Acidic side chains, exposed loop backbone and small hydrophobic patches lie close together at this site on an MGMT family protein from Corynebacterium pygosceleis. Covering such a surface displaces water from charged and polar groups, a cost that any binder has to recover through its own contacts.

Target sequence: MRRLRRASASIPEGMWASYGDVGAAIGTGARAVGTMLATGAGFTGAHRILRADGTVSEGFRWADDGDDRDPRSLLVAEGVVFTGAGRAARICRMEVDELRALISAPSPPG

The starting binder was an antibody Fv: VH: QVQLKQSDAELVKPGASVKISCKASGYDFTESNMHWVKQKPEQGLDWIGYIVPVNGDTKYNEKFKDKVTLTADKSSSTASMHLNSLTSEDSAVYFCKRGSPRYEYWGQGTTLTVSS VL: DILMTQSHKFMSTSVGDRVSITCKASQDVGFNLAWYQQKPGRSPKVLIYSMINRHTGVPDRFTGSGSGTDFTLTISNVQSEDLTDYFCQQDKSVPYTFGVGTKLELK

Computed backbone of the complex, before any changes:
């Protein structure tokens, strides 16, 4: 949980990562990441974690039940491009090593 | 090979309008937003805005929203910036740049001179 | 608007030295911070994106670091080609503002 909260918070606005990318960065698998997001709280940037094909997971939920923001609309507002196929552009996807570097950085996002 | 080729330098009179173009090649034009940046000597860099080529949506720096109109033509892979009601304050070098941090690429710049 | 402050317009150094160029944001920009190099008459070139990630082809003597609102570009083993202008930019909130720049020059 603590490592996942750090990882989700380390994805900059304008970028996204897959559940598998996040898993690789924190030493677990995509399914475990999905389960922790579904059952945990205190995640910043959870909407920047997408399926590997660039789509929002149909099981996506905000931790705060009063939060009704649309993940795709937020990503677009942050500068993530969605292609004509309706998928977040690969050029906005983080490399695992980039994400690991940000997770390890001394400047955690607010 | 990625290229952003901007239109040639312009010398124009105050009150006129101008179009600066940016032709993209070497990547899918619709994958990235296209950004525009103004540079005046001794005043640094100003971010003007971006356009989303997929659908034509724009974001503007409020400072430029009444001066600048951004357009994109998917069929020619060309983004354009239209500046109206030119004054000497608009004299600058203007750059287009491909968005997306890892794949960022800048055009060569277009010098605009507004001279009475 | 988020103000990006580079407190030193000019900095003097020698070839082989280590120099640090600073940039301060008026609000927390997270990791949405880039560093650019610009040589006279040329377009800006991105060196660092997302605060710490080197862009393709950038030598490893360039490193980025930061803590919330305070950011540093460090150049180790300065080369003669590094004696030029450096800008920071935040890309968290529109408008994506730049610092005014720091000119690195020979001592």
């Amino acid at each position: 949980m603590r490592r996942l909260r750090r990882a989700s918070a380390s994805i900059p606005e304008g970028m996204w990562a897959s559940y598998g990318d996040v898993g690789a960065a924190i030493g677990t698998g995509a399914r475990a990441v999905g389960t922790m997001l579904a059952t945990g709280a205190g995640f910043t940037g959870a909407h920047r974690i997408l399926r590997a094909d660039g789509t929002v997971s149909e099981g996506f939920r905000w931790a705060d039940d009063g939060d009704d923001r649309d993940p795709r609309s937020l990503l677009v507002a942050e500068g993530v491009v969605f292609t004509g196929a309706g998928r977040a552009a690969r050029i906005c996807r983080m490399e695992v090593d980039e994400l690991r570097a940000l997770i390890s950085a001394p400047s955690p996002p607010g | 090979q990625v290229q952003l080729k901007q239109s040639d330098a312009e010398l124009v009179k105050p009150g006129a309008s101008v179009k600066i173009s940016c032709k993209a090649s070497g990547y899918d034009f619709t994958e990235s937003n296209m950004h525009w940046v103004k540079q005046k000597p001794e005043q640094g860099l100003d971010w003007i805005g971006y356009i989303v080529p997929v659908n034509g949506d724009t974001k503007y720096n409020e400072k430029f929203k009444d001066k600048v109109t951004l357009t994109a033509d998917k069929s020619s892979s060309t983004a354009s910036m239209h500046l109206n009601s030119l004054t000497s304050e608009d004299s600058a070098v203007y750059f287009c740049k491909r968005g997306s941090p890892r794949y960022e690429y800048w055009g060569q710049g277009t010098t605009l001179t507004v001279s009475s | 608007d988020i103000l990006m402050t580079q407190s030193h317009k000019f900095m003097s150094t020698s070839v082989g030295d280590r120099v640090s160029i600073t940039c301060k944001a008026s609000q927390d920009v997270g990791f949405n911070l880039a560093w650019y190099q610009q040589k006279p008459g040329r377009s800006p070139k991105v060196l660092i994106y997302s605060m710490i990630n080197r862009h393709t082809g950038v030598p490893d003597r360039f490193t980025g670091s930061g803590s919330g609102t305070d950011f540093t570009l460090t150049i180790s083993n300065v080369q003669s080609e590094d004696l030029t202008d450096y800008f920071c930019q935040q890309d968290k909130s529109v408008p994506y503002t730049f610092g005014v720049g720091t000119k690195l020059e020979l001592k």

All structures and changes in binding described here were predicted by computation, and none was measured. Numbering is sequential along each chain. Binder residues are marked VH or VL, and unmarked residues belong to the target. Each round made one swap in the parent sequence, the best design up to that point.

## Round 1: VL M51R

The first round evaluated VL M51R in CDR-L2. This binder was predicted to bind more weakly than the parent sequence. VL Met51 had only grazed Ala105 and Ser107, and the arginine just brushed Pro106. VL Phe31 gained packing against Pro12 and VL Ser50 against Leu102, so the contacts did not readily explain the decline. A charge without an acidic partner may have contributed, and the methionine was kept.

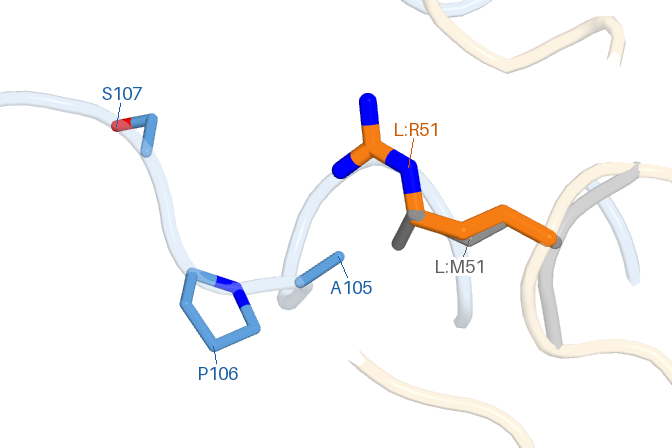
VL M51R beside Ala105, Pro106 and Ser107, with the old side chain in gray, the new one in orange and the target's residues in blue. The close-ups each come from a single predicted structure, whose polar contacts are dashed; the text follows the consensus of the predictions, so the two can differ.

## Round 2: VH S100Q

Against the target, the VH S100Q form was predicted to perform about on a par with the parent sequence. VH Ser100, in CDR-H3, hydrogen-bonded to the backbone of Ile91 and rested against that residue. Glutamine did the same and also reached Cys92. Either polar side chain apparently served, and with no clear gain from the extra reach, serine stayed.

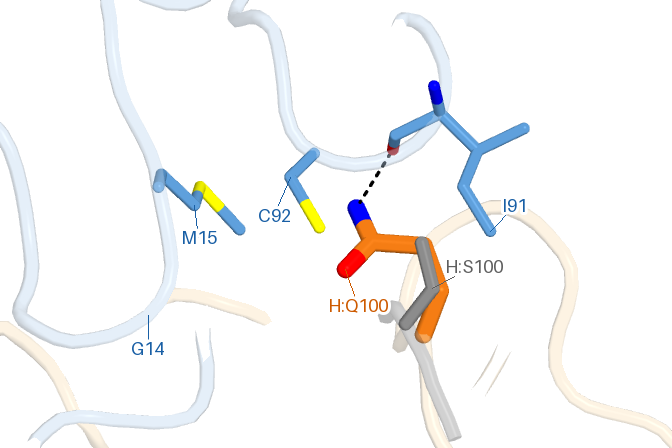
VH S100Q with the target's Gly14, Met15, Ile91 and Cys92.

## Round 3: VH Y103L

Under VH Y103L, computed affinity for the target went down sharply. VH Tyr103 in CDR-H3 had packed against Ile91, while the leucine variant could not be placed reliably on the target. Leucine is hydrophobic too, which suggests that the breadth of the ring or its hydroxyl mattered, for covering Ile91 or for supporting the loop. The swap was dropped.

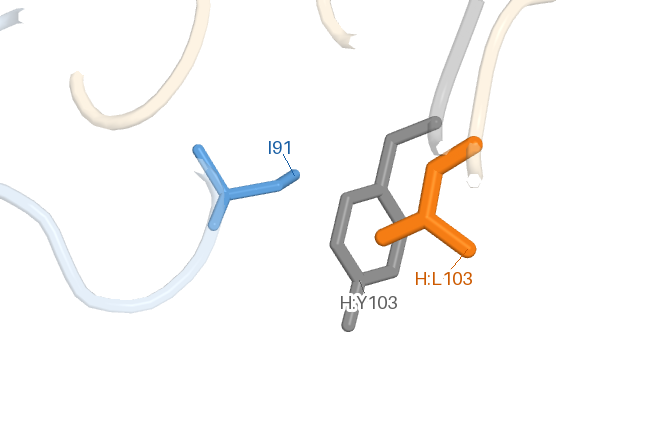
VH Y103L next to the target's Ile91.

## Round 4: VL N32S

In simulations of the complex, the VL N32S variant was predicted to bind far less favorably than the parent sequence. VL Asn32 in CDR-L1 had lain against Glu13 and hydrogen-bonded to its backbone. With serine, no dependable binding arrangement emerged. The shorter side chain probably could not span the distance that the amide had, and asparagine was retained.

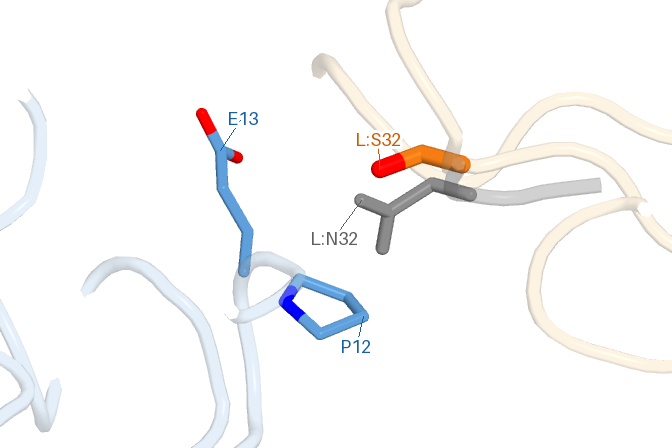
VL N32S with the target's Pro12 and Glu13.

## Round 5: VL K92A

This round evaluated VL K92A in CDR-L3. The binder was predicted to bind much more weakly than the parent sequence. VL Lys92 had formed a salt bridge with Glu13, which alanine has neither the charge nor the length to make. Losing that pairing was the likely cause, although the variant's position on the target was uncertain. Lysine stayed.

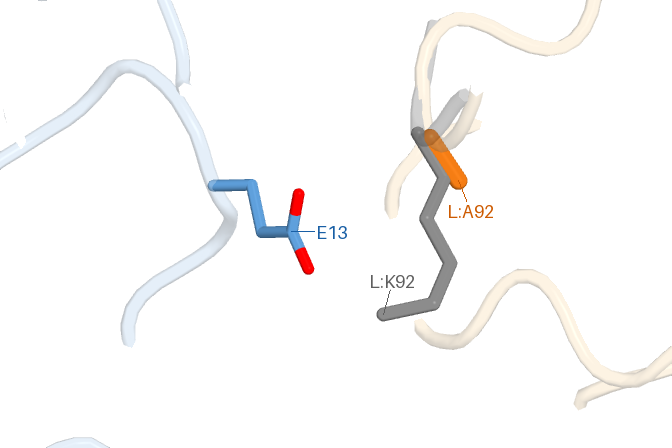
VL K92A near the target's Glu13, with the variant laid onto the pose of the parent sequence.

## Round 6: VH S32L

Against the target, the VH S32L form was predicted to perform far worse than the parent sequence. VH Ser32 in CDR-H1 had made only glancing contact with Val81 and Ile91. Those neighbors are hydrophobic, yet leucine yielded no trustworthy complex and was not kept. The position may have had room only for a small residue, or serine may have helped shape the loop.

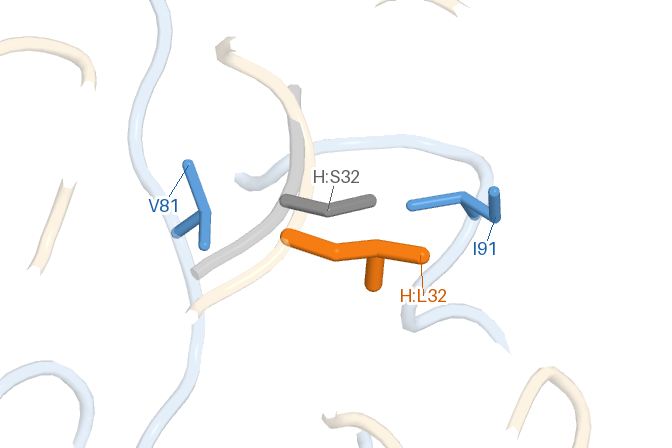
VH S32L with the target's Val81 and Ile91.

## Round 7: VH E31M

Under VH E31M, predicted affinity fell steeply. VH Glu31 in CDR-H1 had packed against Ile91, whereas methionine lay against Thr83 instead. The hydrogen bond from VH Ser100 to the Ile91 backbone also disappeared. A looser hold around Ile91 seemed to outweigh new packing between VL Asn32 and Pro12, and glutamate remained.

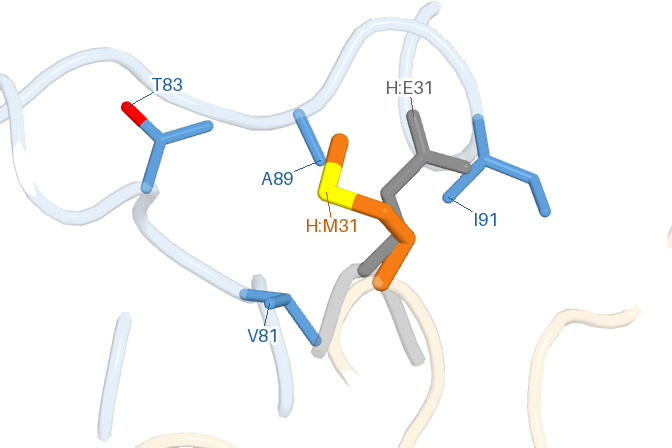
VH E31M among the target's Val81, Thr83, Ala89 and Ile91.

## Round 8: VL G30R

In simulations of the complex, the VL G30R variant was predicted to bind more favorably than the parent sequence. VL Gly30 in CDR-L1 had made no lasting contact with the target. Arginine hydrogen-bonded to the backbone of Ala9 and Ile11, lay against Glu13 and formed a salt bridge with it. Nearby, VL Asn32 gained packing with Pro12 and VL Lys92 with Glu13.

Arginine's long side chain ends in a positive group rich in hydrogen-bond donors, a good match for backbone carbonyls beside a carboxylate. That match presumably outweighed repulsion from the nearby Arg48. The swap entered the parent sequence.

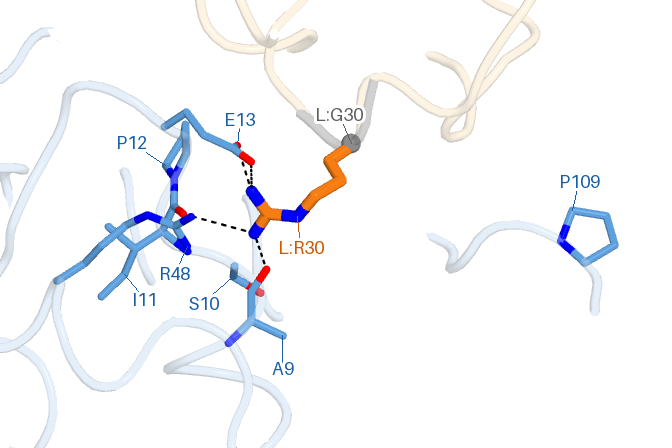
VL G30R with the target's Ala9 to Glu13 stretch, Arg48 and Pro109.

## Round 9: VL N53L

Next came VL N53L in CDR-L2. This binder was predicted to bind more strongly than the parent sequence. VL Asn53 had rested against Glu98, and leucine kept that contact while adding Leu102, one helical turn along. A nonpolar side chain probably suited the surface formed by Leu102 and the aliphatic stem of Glu98 better than an amide did. The swap was carried forward alongside VL G30R.

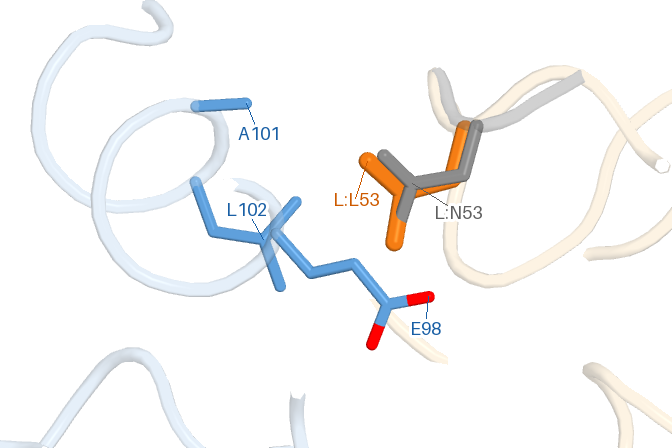
VL N53L with the target's Glu98, Ala101 and Leu102.

## Round 10: VH Y50S

Against the target, the VH Y50S form was computed to perform about as well as the parent sequence. VH Tyr50 in CDR-H2 had skimmed Val76 and Gly79, and serine made no consistent contact. VH Asn33 lost its hydrogen bond to the Gly79 backbone but packed against Val81, while VH Lys59 gained hydrogen bonds to the backbone of Val76 and Ala77. These changes may have roughly cancelled, and tyrosine was kept.

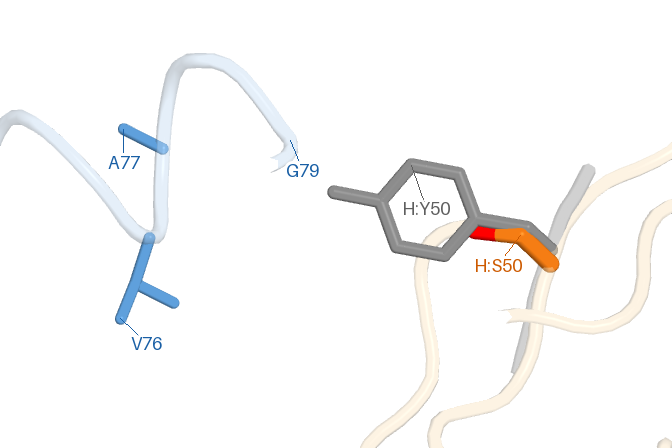
VH Y50S with the target's Val76, Ala77 and Gly79.

## Round 11: VL L53R

Under VL L53R, modelled affinity dropped a long way. VL Leu53 had covered Glu98 and Leu102, and the arginine variant gave no reliable pose. Although Glu98 offered an opposite charge, it was already engaged by VH Arg102 and VL Tyr49. A bulky charged group may have been a poor fit beside Leu102, and leucine stayed.

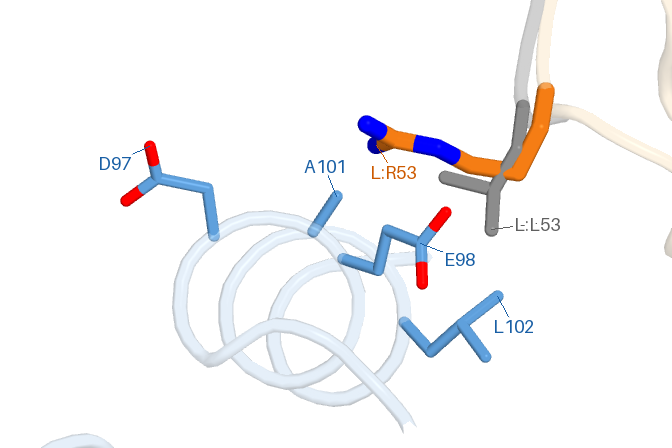
VL L53R with the target's Asp97, Glu98, Ala101 and Leu102.

## Round 12: VL L53A

In the simulated complex, the VL L53A variant was computed to bind much less favorably than the parent sequence. Alanine held neither of leucine's contacts with Glu98 and Leu102, and VH Asn33 lost its hydrogen bond to the Gly79 backbone. Taken with asparagine and arginine, this suggested that the position needed both nonpolar character and enough length to reach the helix. Alanine was not adopted.

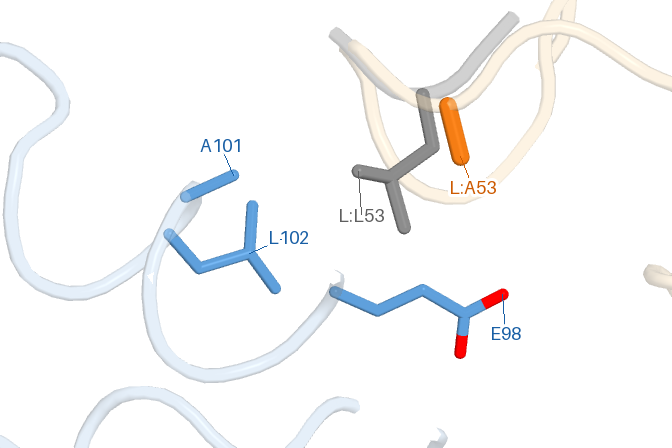
VL L53A with the target's Glu98, Ala101 and Leu102.

## Round 13: VL F31N

This round evaluated VL F31N in CDR-L1. The binder was expected to bind about as strongly as the parent sequence. VL Phe31 had packed against Ser10 and Leu102, whereas asparagine hydrogen-bonded to the Ser10 backbone and leaned on Pro12. VL Arg30 also lost its salt bridge with Glu13. The new contacts appeared to compensate without bringing a net gain, so phenylalanine remained.

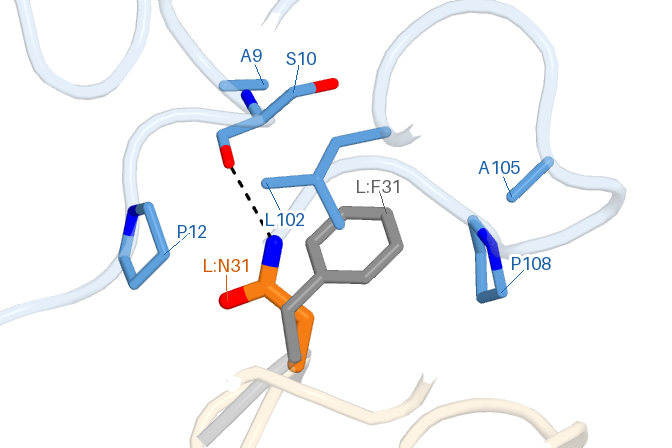
VL F31N with the target's Ala9, Ser10, Pro12, Leu102, Ala105 and Pro108.

## Round 14: VL N32Y

Against the target, the VL N32Y form was predicted to perform far worse than the parent sequence. VL Asn32 had fitted against Pro12 and Glu13 while bonding to the Glu13 backbone. The tyrosine variant could not be positioned with confidence and was dropped. Since the smaller serine had also fared badly, this spot probably depended on the particular size and hydrogen-bond geometry of asparagine.

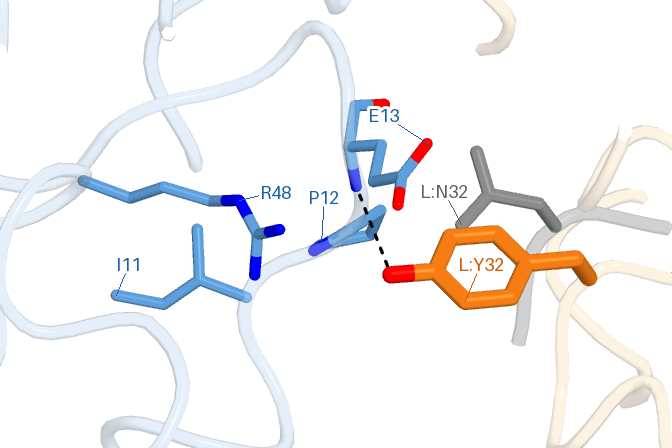
VL N32Y with the target's Ile11, Pro12, Glu13 and Arg48.

## Round 15: VL R30D

Under VL R30D, predicted affinity went down. Aspartate made no stable contact, giving up arginine's backbone hydrogen bonds to Ala9 and Ile11 and its salt bridge with Glu13. VL Asn32 also lost its packing with Pro12. Removing the like charge near Arg48 apparently did not make up for this, and a short acidic side chain is ill suited to carbonyls and a glutamate. Arginine was kept.

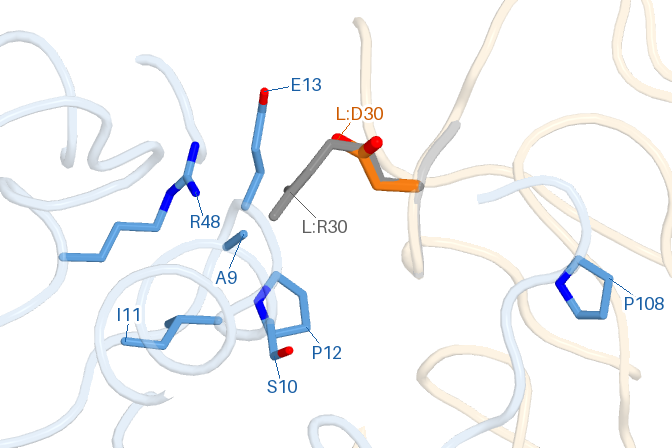
VL R30D with the target's Ala9 to Glu13 stretch, Arg48 and Pro108.

## The resulting design

The best design overall was the one from round 9, carrying VL G30R and VL N53L. It was predicted to bind far better than the starting Fv, and its interface was modelled with confidence.

Final sequence: VH: QVQLKQSDAELVKPGASVKISCKASGYDFTESNMHWVKQKPEQGLDWIGYIVPVNGDTKYNEKFKDKVTLTADKSSSTASMHLNSLTSEDSAVYFCKRGSPRYEYWGQGTTLTVSS VL: DILMTQSHKFMSTSVGDRVSITCKASQDVRFNLAWYQQKPGRSPKVLIYSMILRHTGVPDRFTGSGSGTDFTLTISNVQSEDLTDYFCQQDKSVPYTFGVGTKLELK

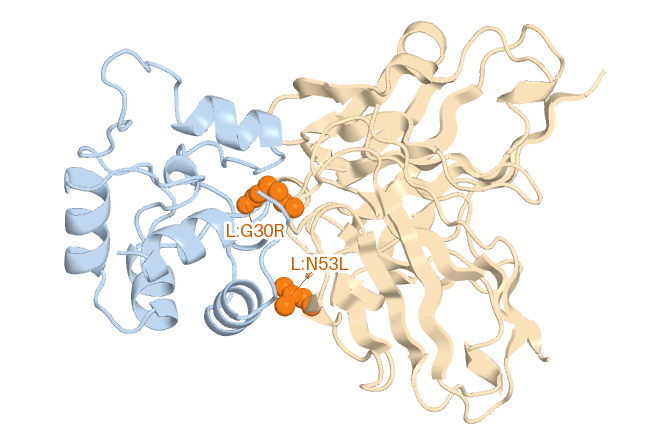
The whole final complex, with the target in pale blue, the binder in pale orange and the side chains changed by VL G30R and VL N53L as orange spheres.

## What the target wants

Along Ala9 to Glu13, the predictions favored long, positively charged side chains at VL Arg30 and VL Lys92, both paired with Glu13, and backbone hydrogen bonds from VL Arg30 and VL Asn32. On the helix bearing Glu98 and Leu102, they favored a medium-sized hydrophobic residue, VL Leu53, beside VL Ile52. VL Tyr49 and VH Arg102 supplied polar partners for Glu98, though they and VL Ile52 were never varied. Around Ile91, the predictions favored keeping aromatic VH Tyr103, VH Glu31, a small residue at VH Ser32, and a hydrogen-bonding serine or glutamine at VH position 100.

VL Phe31 and VH Tyr50 each tolerated the one smaller polar replacement tried. The predictions argued against removing or reversing the positive charges near Glu13, resizing VL Asn32, putting arginine at VL position 51 or 53, trimming VL Leu53 to alanine, and assuming that leucine or methionine would suit a position just because it lay near Ile91.